User: The target is an SbsA Ig-like domain-containing protein from Spirosoma telluris, possibly just one domain of it, and the binder is a nanobody.

Target sequence: MIGMAPFENGAQSVSTSTSVVTLRFSQKMDTRYYSFGKGPLGIESMARVKRLLGFSEDAKSFSFELEVKPNQRCQLMIGSSFRNENGDRLKPYLIDFKTID

Starting nanobody: QVQLQESGGGLVQAGGSLTLSCAVSGLTLSDYNMGWFRQAPGKEREFVAAITYIGGRTYYTDSVKGRFTISRDNAKNTVFLQMNSLKPEDTAVYYCAADRSYSSDPRTIEENADYWGQGTQVTVSS

Co-folded model of the target and the binder:
Amino acid sequence: MIGMAPFENGAQSVSTSTSVVTLRFSQKMDTRYYSFGKGPLGIESMARVKRLLGFSEDAKSFSFELEVKPNQRCQLMIGSSFRNENGDRLKPYLIDFKTID
Amino acid sequence: QVQLQESGGGLVQAGGSLTLSCAVSGLTLSDYNMGWFRQAPGKEREFVAAITYIGGRTYYTDSVKGRFTISRDNAKNTVFLQMNSLKPEDTAVYYCAADRSYSSDPRTIEENADYWGQGTQVTVSS
Repeated sequence: MIGMAPFENGAQSVSTSTSVVTLRFSQKMDTRYYSFGKGPLGIESMARVKRLLGFSEDAKSFSFELEVKPNQRCQLMIGSSFRNENGDRLKPYLIDFKTID
Repeated sequence: QVQLQESGGGLVQAGGSLTLSCAVSGLTLSDYNMGWFRQAPGKEREFVAAITYIGGRTYYTDSVKGRFTISRDNAKNTVFLQMNSLKPEDTAVYYCAADRSYSSDPRTIEENADYWGQGTQVTVSS
């Protein structure tokens, strides 16, 4: 996993108008597998995924639509069901950010 | 407060039908994957059926395919399990569960479920 857009992980001032997040991977992924879960702060802080947009044509990115509330700390665990074409599993990655009013 | 309340269980003869309901309060049903699980005495709880909140996809364990149908009514905040052609092997306590994770594998509902109901007994006599 190389990164994400449109904000950096750990951002403290994410707009509630932000709706689509894209994960970027360094390798082609197996498009049959994905998982997202709650983070250490539990279900109340789990970011709400409104829609799964899915993998890109080159299988190097995955997009999804968030619904976030103002002034909250939000978490989303990117799970190890994600894997490349060789079956190498993604190391779990915690998305953690805070929204503004 | 989140509550999941199963109902509709009971005694039925083999070949019969039952509809289970899971009334949900304290959460918005359309934001959760919902699943039905069952546990017979002395056995591990097993997956029966699931419906995802994104896309409304349904999944069933092999032994119930073609006989059971999971559905939901988001306006009534209720999940249903229609059970047809019941067999004695279907005898169990049936539980509904709610899970907010997003996964390509519906079995993750059991491992990740945040809320479980208290269960309703289904008994199928021969």

What does the site look like?

Advisor: It takes in the target's strand residues Ser35 to Gly37, Arg48 to Leu52 and Glu67, the helical Ile43, and loop residues Arg32 to Tyr34, Lys38, Met46 and Ser81. Numbering runs sequentially along each chain, with no antibody scheme. All structures here, and all verdicts on whether binding rises, falls or holds, are computed rather than measured.

User: What does R100A in CDR3 do?

Advisor: Predicted binding is improved, and this mutant becomes the parent sequence, the one that replacements are made in and compared with. With Arg100 the nanobody has no reliable placement, whereas Ala100 rests against the target's Ile43 and Met46. A small nonpolar side chain probably suits that hydrophobic patch better than a long, charged one.

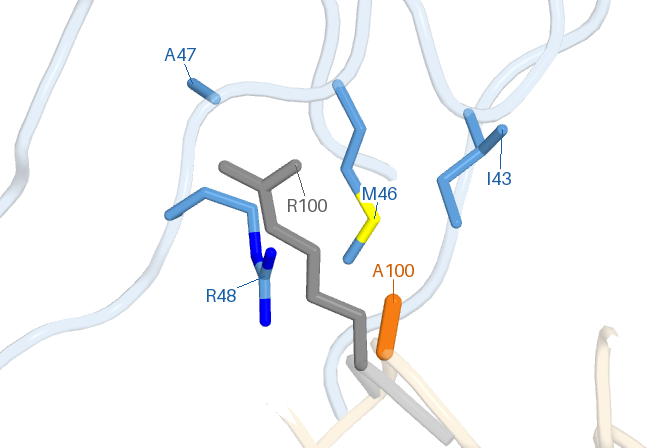
R100A near target Ile43 and Met46, with the old side chain gray, the new one orange and target residues blue. Dashes in these pictures mark polar contacts in a single prediction; the text goes by what most predictions agree on, which may be fewer bonds.

User: What about S104G, also in CDR3?

Advisor: It underperforms in silico and is dropped. Ser104 lies against the target's Tyr33 and Tyr34, hydrogen bonding to the Tyr34 backbone through both its own backbone and its hydroxyl. Glycine gives no dependable complex, perhaps because it removes the hydroxyl and loosens the loop.

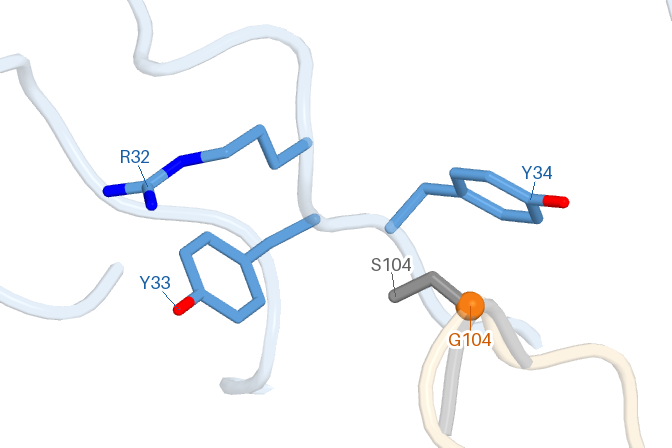
S104G beside target Arg32, Tyr33 and Tyr34.

User: And S101N?

Advisor: Predicted binding is essentially unchanged, so the parent sequence stays. Ser101 only grazes the target's Phe36, Gly37 and Met46. Asn101 sits against Gly37 and hydrogen bonds to the target's Lys38 backbone, but the binder's Ser103 loses its bond to the target's Tyr34 backbone, which may cancel the gain.

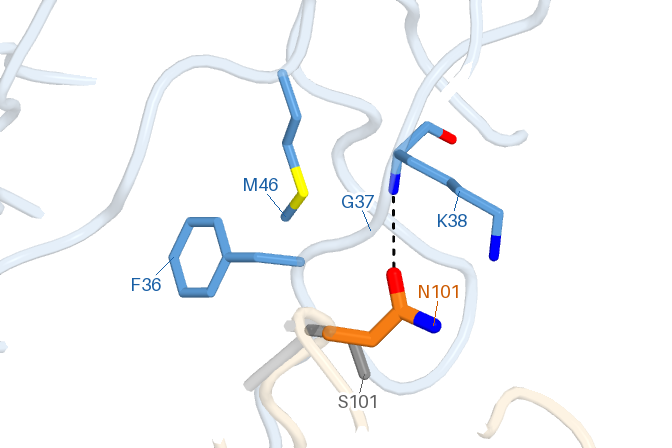
S101N with target Phe36, Gly37, Lys38 and Met46.

User: How does Y53W in CDR2 fare?

Advisor: It is computed to be about neutral and is not kept. Tyr53's hydrogen bond to the target's Val49 backbone gives way to tryptophan packing against target Leu52. The binder's Tyr102 shifts from target Tyr34 and Leu52 to Met46 and Arg48, while its Ile54 leaves target Lys50. The exchanges seem to balance.

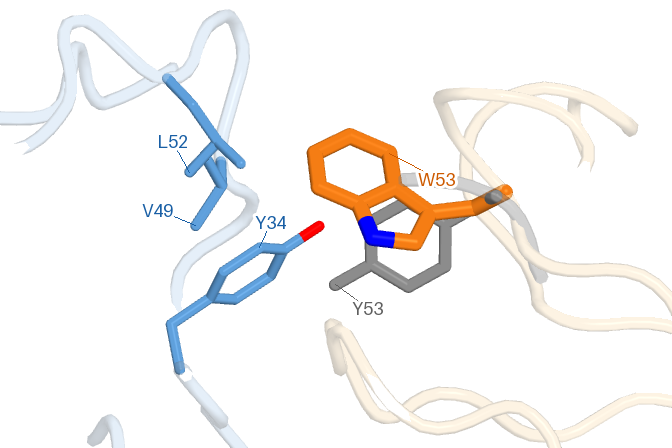
Y53W near target Tyr34, Val49 and Leu52, with the old binder laid onto the new pose.

User: What happens with Y102W in CDR3?

Advisor: Predicted binding is reduced, so Tyr102 stays. The tyrosine nestles against the target's Tyr34 and Leu52 and pairs backbone to backbone with its Phe36. With tryptophan no trustworthy arrangement emerges, suggesting the larger ring fits poorly there.

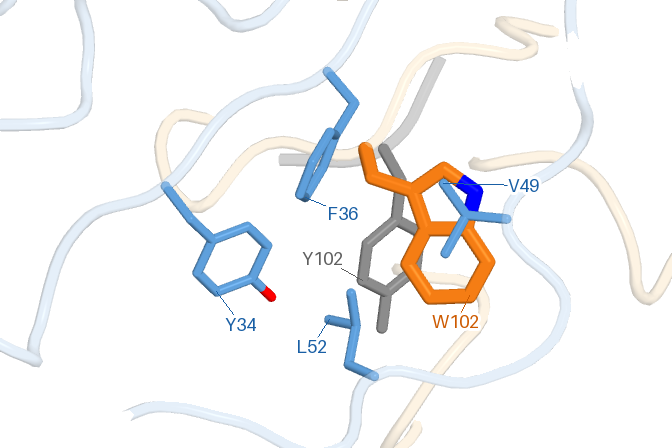
Y102W among target Tyr34, Phe36, Val49 and Leu52.

User: And S104Q?

Advisor: This replacement is computed to be unfavorable and is set aside. Serine's fit against the target's Tyr33 and Tyr34 gives way to an uncertain placement. Glutamine is polar too, but may be too long to make the same bond to the backbone.

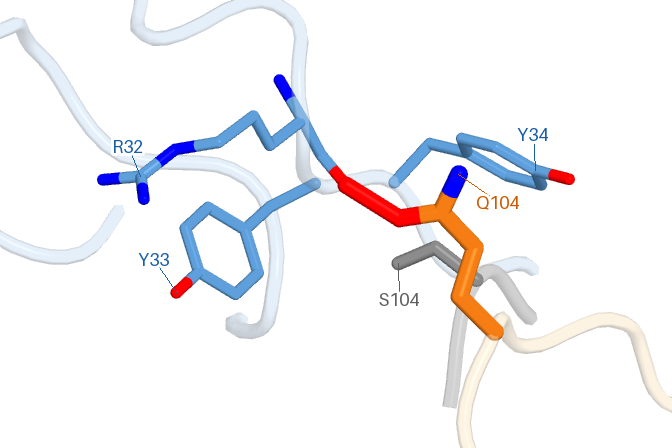
S104Q beside target Arg32, Tyr33 and Tyr34.

User: What does S103N do?

Advisor: It outperforms the parent sequence in silico by a wide margin and is carried forward with R100A. Both residues lean on the target's Ser35, but serine hydrogen bonds to the target's Tyr34 backbone, while asparagine bonds to its Ser81. The longer amide plausibly ties CDR3 to an additional target loop.

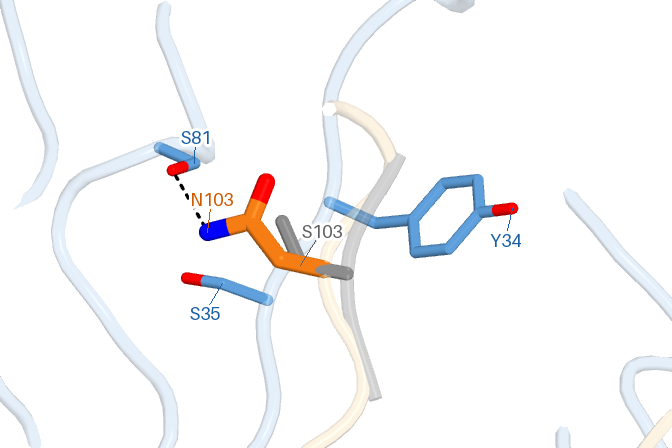
S103N with target Tyr34, Ser35 and Ser81.

User: How does S101N behave in this background?

Advisor: Here it underperforms in silico, and Ser101 remains. As before, asparagine swaps glancing contacts for packing against the target's Gly37 and a bond to its Lys38 backbone. Those contacts don't explain the decline, but a replacement's effect can evidently depend on its neighbors.

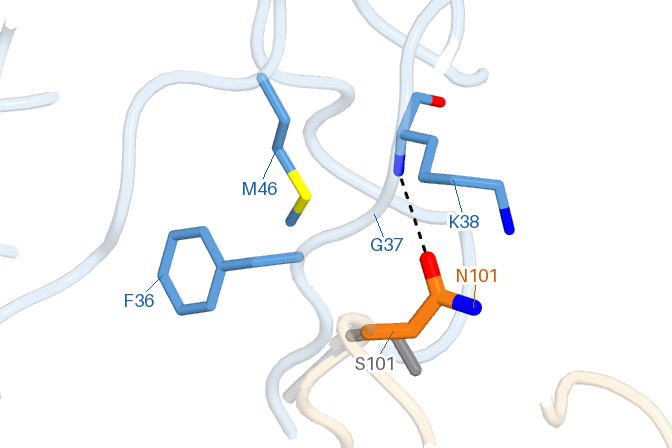
S101N with target Phe36, Gly37, Lys38 and Met46.

User: What about N103L?

Advisor: Predicted binding is sharply reduced, so Asn103 is retained. Leucine still meets the target's Ser35 but cannot hydrogen bond to its Ser81. In CDR2, Tyr53 also loses its bond to target Val49, and Ile54 leaves target Lys50 and Arg51. Since leucine is similar in size, asparagine's polarity is probably what matters.

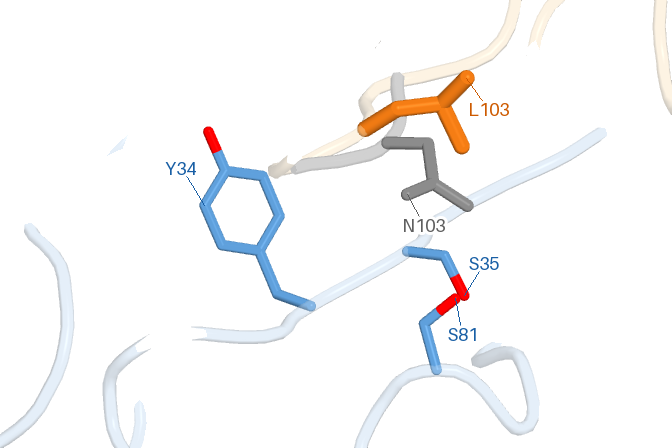
N103L with target Tyr34, Ser35 and Ser81.

User: And D114T, further along CDR3?

Advisor: It is computed to be strongly unfavorable and is discarded. Asp114 forms a salt bridge with the target's Lys38 and rests against its Ile43. Uncharged threonine hardly reaches either.

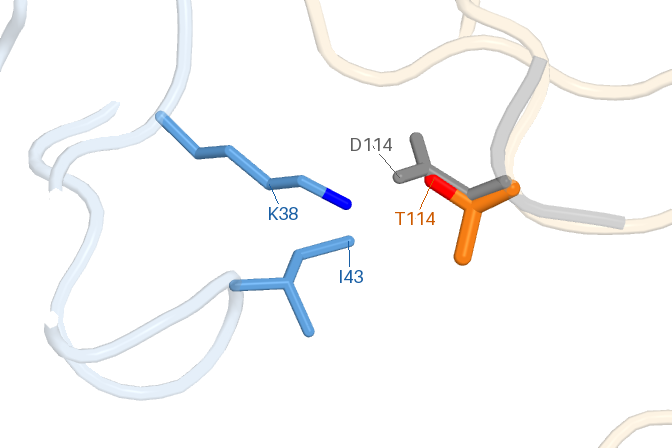
D114T near target Lys38 and Ile43.

User: What does D114S give?

Advisor: This mutant falls far behind in silico and is not kept. Serine hydrogen bonds to the target's Lys38, but the salt bridge and Ile43 contact are gone. A neutral hydrogen bond appears to be a poor substitute for the charge pair.

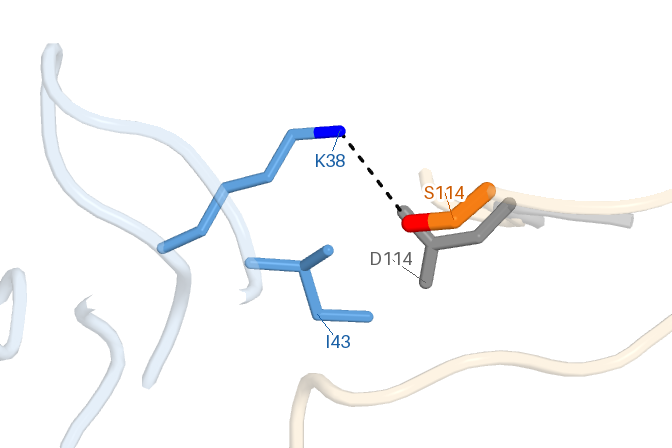
D114S near target Lys38 and Ile43.

User: How about S104N?

Advisor: Predicted binding drops steeply, so Ser104 stays. Where serine bonds to the target's Tyr34 backbone, asparagine yields no convincing complex. Its amide may be too bulky where the chains run so close.

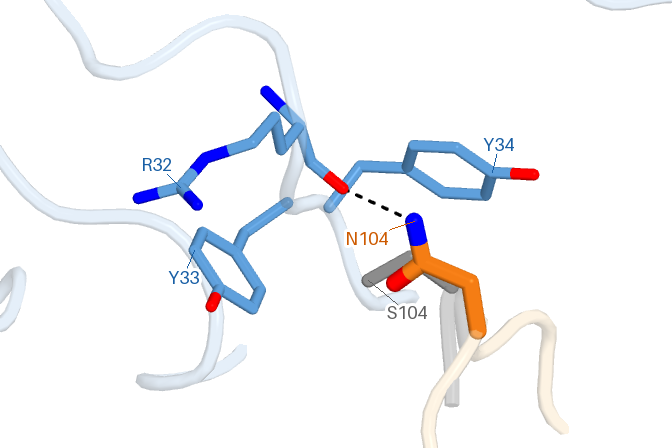
S104N beside target Arg32, Tyr33 and Tyr34.

User: And D114E?

Advisor: It underperforms in silico, though less severely than threonine or serine, and Asp114 remains. Glutamate preserves both the salt bridge to the target's Lys38 and the packing against Ile43, so the contacts don't account for the loss. Charge likely matters most, with aspartate's shorter reach fitting better.

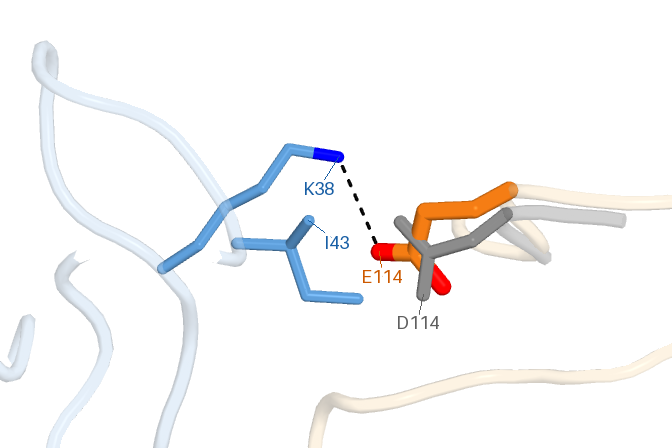
D114E near target Lys38 and Ile43.

User: What happens with I54Y in CDR2?

Advisor: The replacement is computed to be highly unfavorable and is dropped. Ile54 lies along the target strand from Val49 to Leu52, whereas tyrosine leaves the nanobody without a credible position. The long aromatic side chain may not fit where compact isoleucine does.

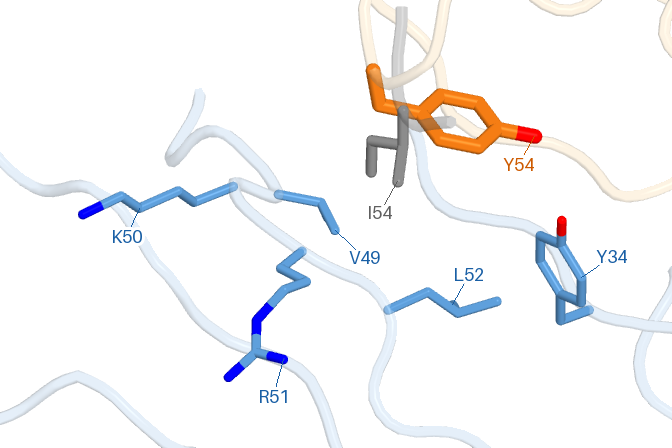
I54Y with target Tyr34 and Val49 to Leu52.

User: What about S104T?

Advisor: Predicted binding is greatly reduced, and the parent sequence stands. Threonine keeps the packing against the target's Tyr33 and Tyr34 and the backbone pairing, but loses the side-chain bond to Tyr34's backbone. The binder's Ile54 also parts from target Arg51. The added methyl may turn the hydroxyl away.

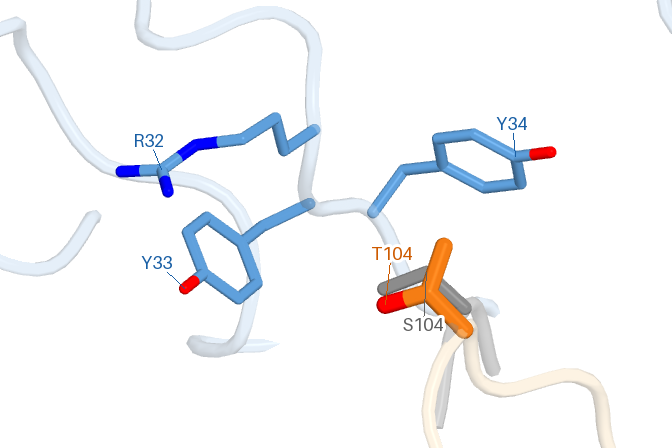
S104T beside target Arg32, Tyr33 and Tyr34.

User: How does T52R in CDR2 fare?

Advisor: It outperforms in silico and joins the parent sequence. Thr52 has no consistent contact with the target, and Arg52 only brushes the target's Tyr34, too little to explain the gain.

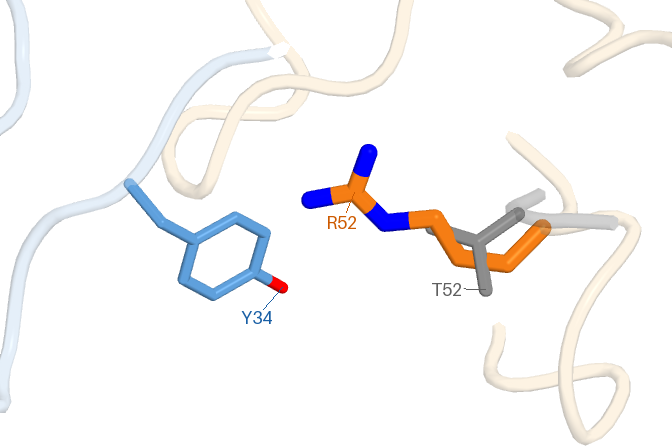
T52R near target Tyr34.

User: And Y53E?

Advisor: It underperforms heavily in silico, so Tyr53 stays. Glutamate loses the hydrogen bond to the target's Val49 backbone and scarcely meets that residue. Target Lys50 loses its salt bridge with the binder's Asp31 and its contact with Ile54, which picks up target Leu52. The binder's Tyr102 trades target Tyr34 for Met46 and a bond to the Val49 backbone. Since tryptophan is tolerated in an earlier background, position 53 may need aromatic bulk more than the hydrogen bond.

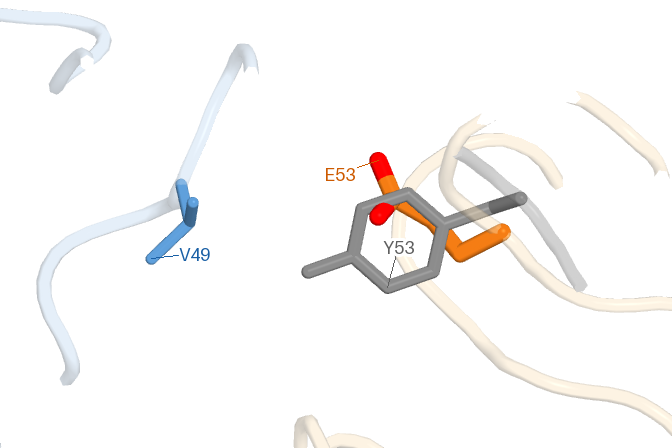
Y53E near target Val49.

User: Which design is best overall?

Advisor: The one combining T52R, R100A and S103N. It far outperforms the starting nanobody in silico, and its interface is predicted with confidence.

Final sequence: QVQLQESGGGLVQAGGSLTLSCAVSGLTLSDYNMGWFRQAPGKEREFVAAIRYIGGRTYYTDSVKGRFTISRDNAKNTVFLQMNSLKPEDTAVYYCAADASYNSDPRTIEENADYWGQGTQVTVSS

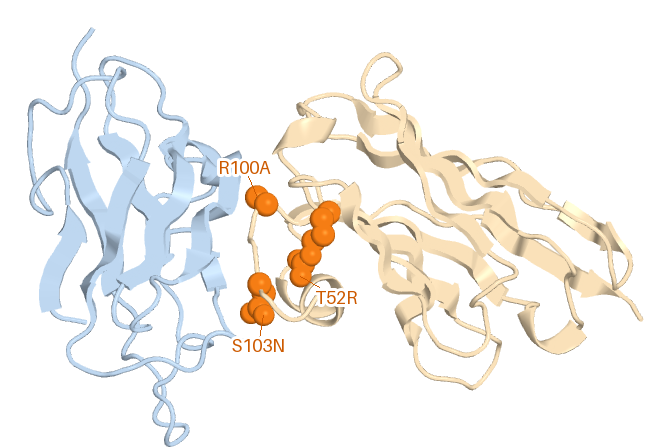
The final complex, with the target pale blue, the binder pale orange and side chains that differ from the start as orange spheres.

User: So what does this target want from a binder?

Advisor: The predictions favor a CDR3 that pairs its backbone with the target's Tyr34 and Phe36, through Ser104 and Tyr102. Around that pairing they favor a small nonpolar residue at 100 against target Ile43, asparagine at 103 reaching target Ser81, and aspartate at 114 facing target Lys38.

In CDR2, they favor an aromatic residue at 53, isoleucine at 54 along target Val49 to Arg51, and, for unclear reasons, arginine at 52. In the modelled CDR1, Asp31 pairs with target Lys50, despite sitting near the like-charged Glu67, and Tyr32 meets target Ile43 and Arg48, though no mutant tests either position.

They argue against arginine at 100, asparagine at 101, larger aromatics at 54 or 102, leucine at 103, glutamate at 53, and a neutral or longer side chain at 114. At 104, both smaller and larger replacements reduce predicted binding, so serine is the residue to keep.